Side-chain substitutions in a minibinder against a Pirellulaceae STAS/SEC14 domain-containing protein

The binder covered a mostly helical surface on its target, a STAS/SEC14 domain-containing protein from Pirellulaceae. There, methionine, tyrosine and phenylalanine side chains formed a hydrophobic patch bordered by polar and charged residues.

Target sequence, possibly a single domain of the protein: MSAVKFDIIEHPQYVEFITAGDPTEKQWIELLHRIVEELERSGKSRVFVDASNMTTIPDSMVRYRMGIRTGETLSVSARIAVFYPLLKDDNFWETVATNRGALARSGNDRDELLAWLLQDDDRS

Starting binder sequence: MTEAERRKAEYEREFREILAELKQIYENQKKAFKNDPEKVAQIKKNYETIKASLYKAKEKFFREVEEEARRQ

Predicted complex (target, then binder):
């Protein structure tokens, strides 16, 4: 019955969420809604989720449903990177979220994810 | 039917729906990148990795359901 634990750090170009605990699917959905709120509040379009402190992996069915929910919930201009080293090469959430229209990436290399998150598609 | 049987049947139904969507994504991606063999190889590897992950999740769930049923 533990709550999801996260901290929020606002950076100049993105918002960072640092997560911990063993969240239920409902708690992951609550986190996703909080991410949308913080992007709206800050006026930013980029979010980095640091999940490196997680000790468990959500069931694949949960990850599928979270991919669906991500595509349904994030603005088309929002970009989300998820640093989740325990998942290693498994990019199921990313595959589903991207198929549903999200600008989403997950991985196990923080610097590569951050570089992707901060890239400027129009090279402004 | 038992509670365990109902839980496994419900999970199996959702599992099959997810597999069907995953296969559709894979076929669509192969079509979109048919002239890029390196990309097609990546798409296939990604599909196989996710599919294996789904089967492992189902095996784990079925084991847990059966173990819970024995304790009751």
């Amino acid at each position: 019955m533990s709550a999801v634990k996260f901290d929020i750090i606002e950076h100049p170009q993105y918002v960072e969420f640092i997560t911990a605990g063993d969240p239920t699917e409902k708690q992951w959905i609550e986190l996703l809604h909080r991410i949308v709120e913080e992007l709206e509040r800050s006026g930013k379009s980029r979010v980095f989720v640091d999940a490196s402190n997680m000790t468990t992996i959500p069931d694949s069915m949960v990850r599928y449903r979270m991919g669906i929910r991500t595509g349904e919930t994030l603005s088309v201009s929002a970009r989300i990177a998820v640093f989740y080293p325990l998942l290693k090469d498994d990019n199921f959430w990313e595959t589903v979220a991207t198929n549903r229209g999200a600008l989403a990436r997950s991985g196990n290399d923080r610097d590569e994810l951050l570089a992707w998150l901060l890239q400027d598609d129009d090279r402004s | 039917m038992t509670e365990a049987e109902r839980r496994k049947a419900e999970y199996e139904r959702e599992f099959r729906e997810i597999l069907a969507e995953l296969k559709q994504i894979y076929e669509n991606q192969k079509k979109a990148f048919k002239n890029d063999p390196e990309k097609v190889a990546q798409i296939k590897k990604n599909y196989e990795t996710i599919k294996a992950s789904l089967y492992k999740a189902k095996e784990k769930f079925f084991r847990e359901v059966e173990e819970e049923a024995r304790r009751q």

All structures and binding outcomes described here were predicted computationally, and none was measured in an experiment.

On the starting binder's first helix, Tyr11, Glu14 and Ile18 lay against target Met61, Ile18 and Glu21 met target Tyr64, and Ile25 rested on target Thr95 and Asn99. The second helix contributed Asn46, Ile50, Ser53 and Leu54. Each candidate was made from, and compared with, the best design so far, termed the reference.

1. Aspartate in place of binder Asn46 left predicted binding unchanged. Both side chains hydrogen-bonded to target Asn91, so the similarly shaped carboxylate appeared able to stand in for the amide. The starting design remained the reference.

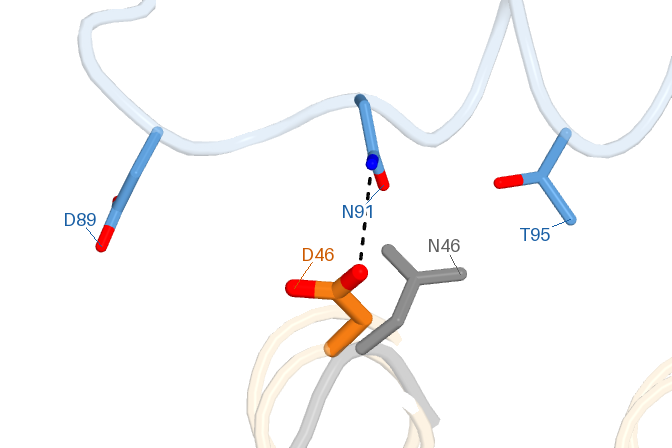
Aspartate (orange) in place of binder Asn46 (gray), with target Asp89, Asn91 and Thr95 (blue). Here and below, any dashes link polar atoms that lie close in one sampled model; a bond that most other predictions lack is treated as absent in the text.

2. Alanine in place of binder Ile50 was predicted to impair binding. The isoleucine had rested against target Phe92, and the variant could not be placed reliably on the target. A methyl group was probably too small to cover the aromatic ring.

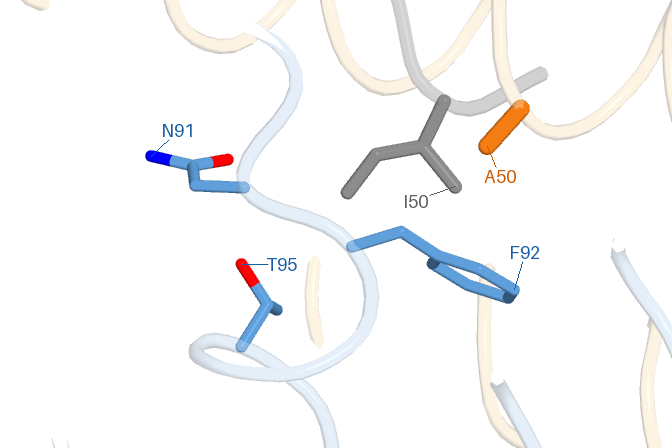
Alanine in place of binder Ile50, with target Asn91, Phe92 and Thr95.

3. With methionine in place of binder Glu21, predicted binding was weaker. The glutamate had packed against and hydrogen-bonded to target Tyr64, and formed a salt bridge with target Arg100. Methionine cannot reproduce that polar chemistry, but its modelled complex was too uncertain to establish the cause.

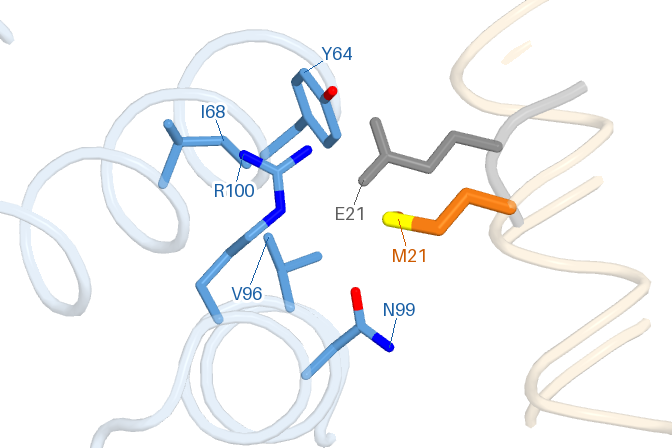
Methionine in place of binder Glu21, with target Tyr64, Ile68 and Arg100.

4. Alanine in place of binder Glu21 made no appreciable difference to predicted binding and was not retained. Alanine still touched target Tyr64, without the hydrogen bond or salt bridge. Those bonds thus seemed dispensable in this background, suggesting that methionine had suffered from its nonpolar bulk.

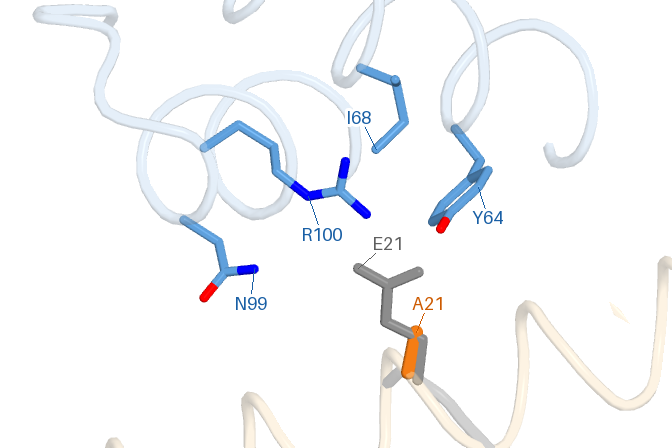
Alanine in place of binder Glu21, with target Tyr64, Ile68 and Arg100.

5. Predicted binding was also unchanged with methionine in place of binder Asn46. The hydrogen bond to target Asn91 gave way to glancing contact with that residue and target Thr95, implying that the bond contributed little. Asparagine was kept.

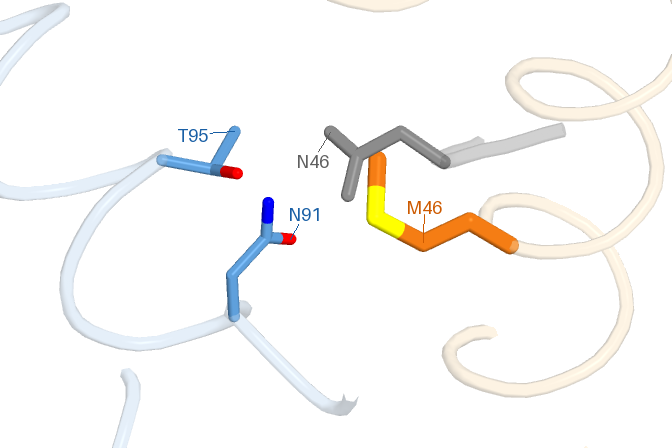
Methionine in place of binder Asn46, with target Asn91 and Thr95.

6. Alanine in place of binder Ile18 greatly improved predicted binding, and this candidate became the reference. Both residues packed against target Met61 and Tyr64, so the contacts alone did not explain the gain. Alanine, which is small and favors helices, may have let the first helix settle more comfortably against them.

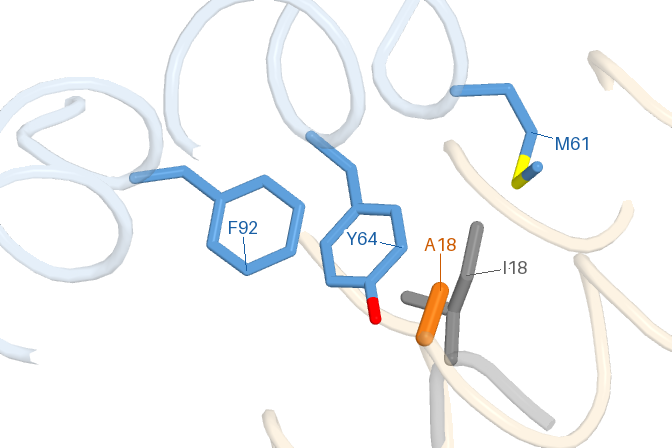
Alanine in place of binder Ile18, with target Met61, Tyr64 and Phe92.

7. Tryptophan in place of binder Ala18 made predicted binding far weaker. Alanine had fitted against target Met61 and Tyr64, whereas tryptophan yielded no dependable arrangement of the complex. Together with the isoleucine result, this suggested a site with little room.

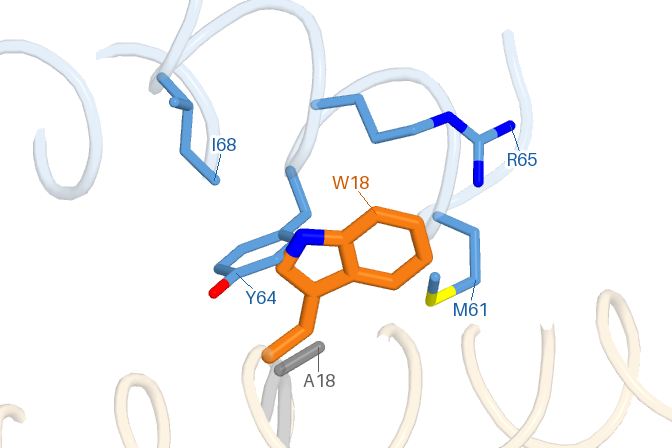
Tryptophan in place of binder Ala18, overlaid on the earlier pose, with target Met61, Tyr64 and Arg65.

8. Valine in place of binder Tyr11 sharply reduced predicted binding. The tyrosine had lain against target Met61, and without it the binder's placement became uncertain. Aromatic rings pack well on methionine, and the short, branched valine presumably lacked the necessary reach.

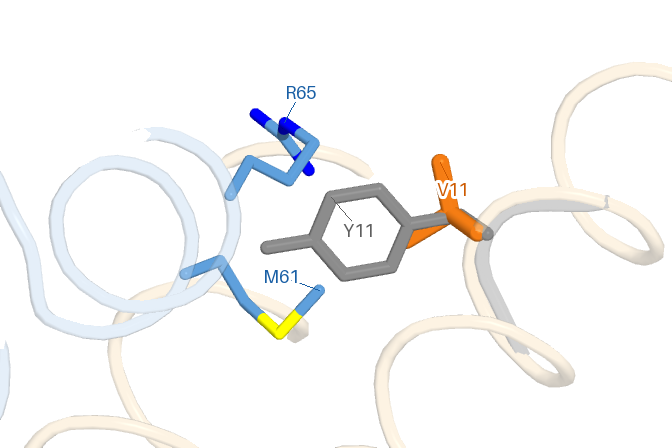
Valine in place of binder Tyr11, overlaid on the earlier pose, with target Met61 and Arg65.

9. With proline in place of binder Glu17, predicted binding stayed about the same. Either residue only grazed target Tyr64, consistent with a peripheral position on the first helix. Proline's usual disruption of helices brought no evident penalty, and the reference stood.

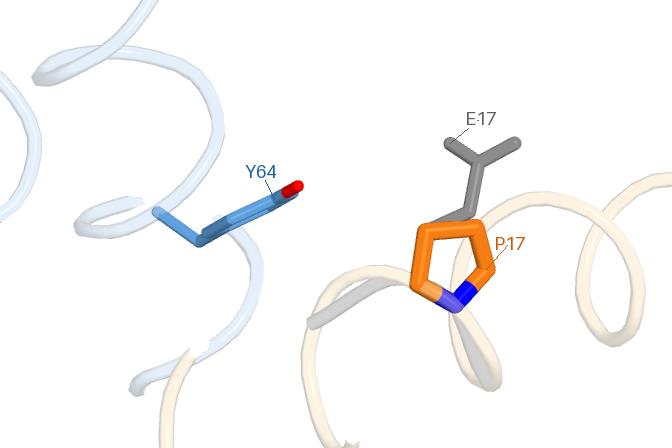
Proline in place of binder Glu17, with target Tyr64.

10. Arginine in place of binder Gln29 was predicted to improve binding and was carried forward. Glutamine had made no persistent contact, whereas arginine lay against target Asn99 and hydrogen-bonded to its backbone, plausibly anchoring this end of the first helix through its greater length. The binder also shifted: its Tyr11 gained packing and a hydrogen bond with target Asp59, and its Ala18 backbone bonded to target Tyr64. In exchange, binder Glu21 lost its bonds to target Asn99 and Arg100, and binder Ile25 left target Thr95.

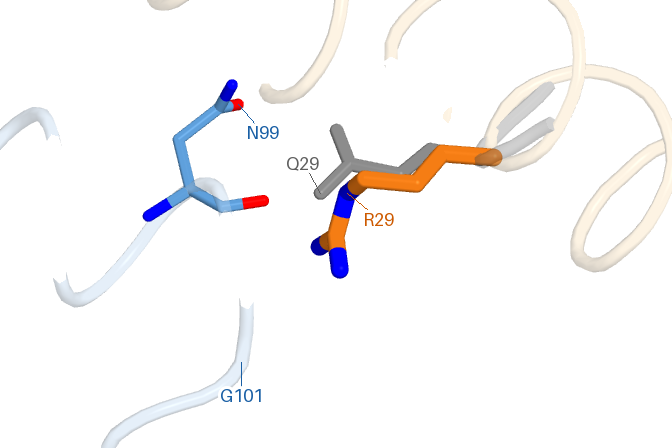
Arginine in place of binder Gln29, with target Asn99 and Gly101 and the earlier binder overlaid on the new pose.

11. Glutamate in place of binder Ser53 gave stronger predicted binding and a new reference. By this stage the serine was resting on target Phe92; glutamate preserved that contact and added a hydrogen bond to target Ser60. Its longer side chain apparently allowed the second helix to engage both.

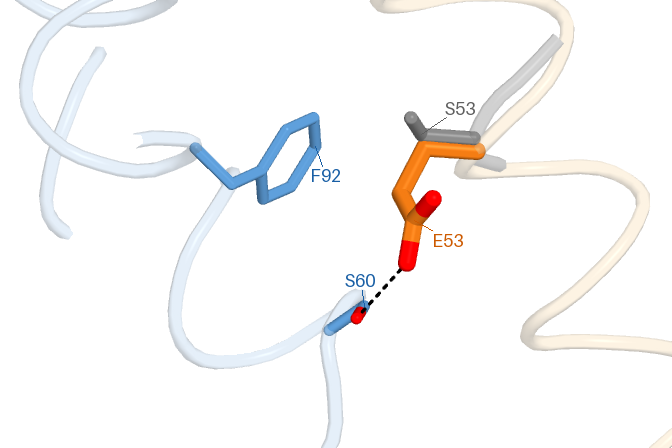
Glutamate in place of binder Ser53, with target Ser60 and Phe92.

12. Predicted binding fell steeply with tryptophan in place of binder Ile25. Isoleucine had packed against target Arg100, while tryptophan met target Thr95 in a shifted complex. Binder Glu21 regained its salt bridge to target Arg100 but left target Ile68, and binder Arg29 lost its bond to the target Asn99 backbone. The bulky indole probably displaced the helix.

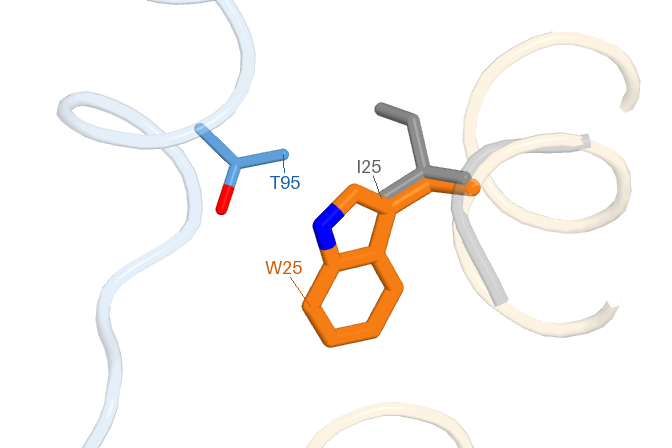
Tryptophan in place of binder Ile25, with target Thr95 and the earlier binder overlaid on the new pose.

13. Isoleucine in place of binder Glu21 was predicted to impair binding severely. Glutamate had hydrogen-bonded to target Tyr64 and packed against it and Ile68, despite the nearby negative charge of target Glu72. Isoleucine kept only the Tyr64 packing. As the binder moved, its Tyr11 and Ala18 lost their hydrogen bonds, and its Phe15 left target Met61. New contacts, including a bond from binder Glu17 to target Tyr64, evidently did not compensate.

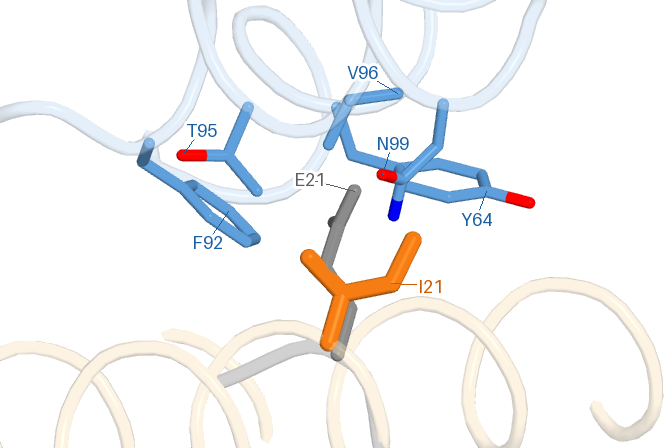
Isoleucine in place of binder Glu21, with target Tyr64, Phe92 and Val96 and the earlier binder overlaid on the new pose.

14. Serine in place of binder Phe15 had little effect on predicted binding. The ring had leaned on target Met61, which serine scarcely reached, so this packing seemed less important than that of binder Tyr11. Phenylalanine stayed in the reference.

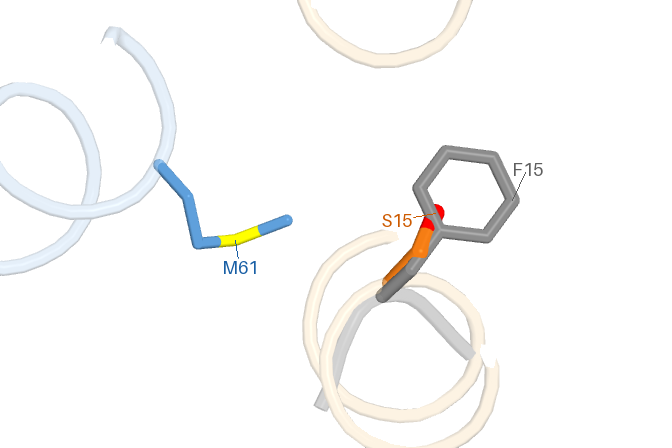
Serine in place of binder Phe15, with target Met61.

15. With leucine in place of binder Glu21, predicted binding was much weaker. Leucine contacted target Tyr64 and Val96 but could not supply glutamate's hydrogen bond. The binder again shifted, gaining packing through Glu14 and Ile25 while losing the same Tyr11, Phe15 and Ala18 contacts as with isoleucine. Since alanine had been tolerated, albeit in an earlier background, nonpolar bulk seemed a likelier common cause than lost charge alone.

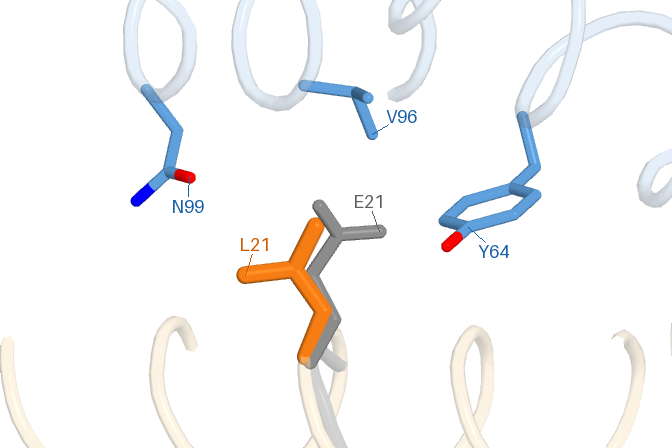
Leucine in place of binder Glu21, with target Tyr64, Val96 and Asn99 and the earlier binder overlaid on the new pose.

16. Phenylalanine in place of binder Ile25 reduced predicted binding. The ring retained contact with target Arg100 and added target Asn99, while binder Glu21 and Asn46 gained polar bonds to those residues, respectively. As with tryptophan, however, binder Glu21 left target Ile68 and binder Arg29 lost its hydrogen bond, suggesting that aromatic bulk here disturbed neighboring interactions.

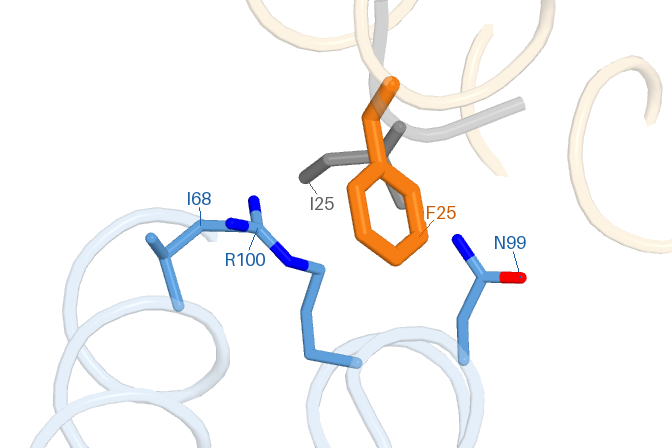
Phenylalanine in place of binder Ile25, with target Ile68, Asn99 and Arg100.

17. Glycine in place of binder Glu14 left predicted binding essentially unchanged and was not adopted. The salt bridge to target Arg65 disappeared, and glycine merely brushed target Met61. The charge pair seemingly added little, as is common where water competes for both partners.

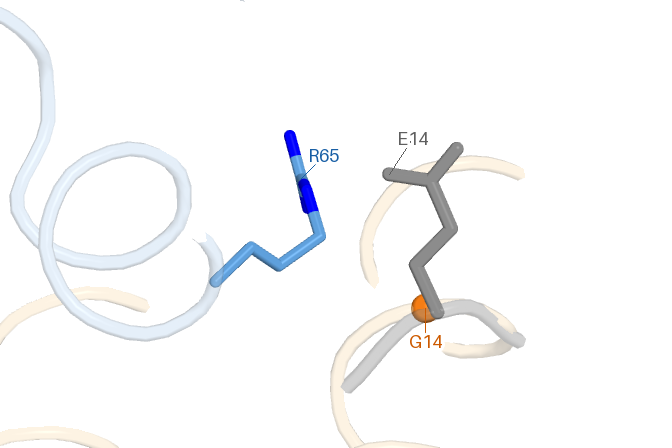
Glycine in place of binder Glu14, with target Arg65.

Candidate 11 ranked highest in the series, with predicted binding far stronger than that of the starting design and a confidently modelled interface. It carried alanine in place of Ile18, arginine in place of Gln29 and glutamate in place of Ser53.

Final binder sequence: MTEAERRKAEYEREFREALAELKQIYENRKKAFKNDPEKVAQIKKNYETIKAELYKAKEKFFREVEEEARRQ

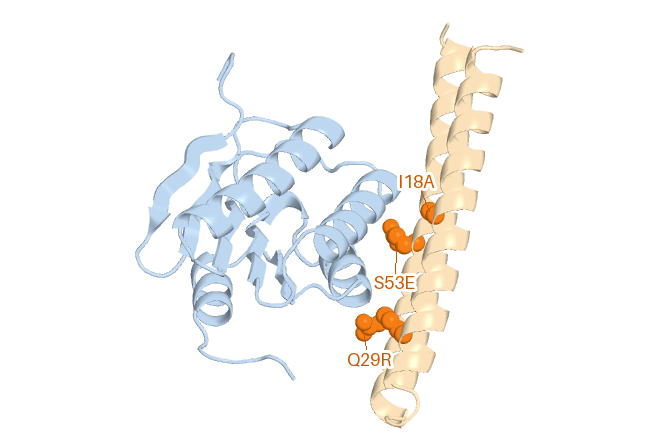
The final complex, with the target in pale blue, the binder in pale orange and the side chains that differ from the start as orange spheres.

Against this target, the predictions favored side chains closely matched in size to the hydrophobic patch. These were a small residue at binder position 18 beside target Tyr64, tyrosine at 11 against target Met61 and Asp59, and a substantial aliphatic residue at 50, where isoleucine ultimately lay among target Tyr64, Phe92, Thr95, Val96 and Asn99. Around that core, they favored long polar side chains, with arginine at 29 reaching the target Asn99 backbone and glutamate at 53 reaching target Ser60. They also supported keeping glutamate at 21 and isoleucine at 25.

The changes to avoid, according to the predictions, were bulk at binder position 18, larger nonpolar residues at 21, aromatic rings at 25 and shortened side chains at 11 or 50. Binder positions 14, 15, 17 and 46 tolerated the individual substitutions tried and appeared to offer the most freedom.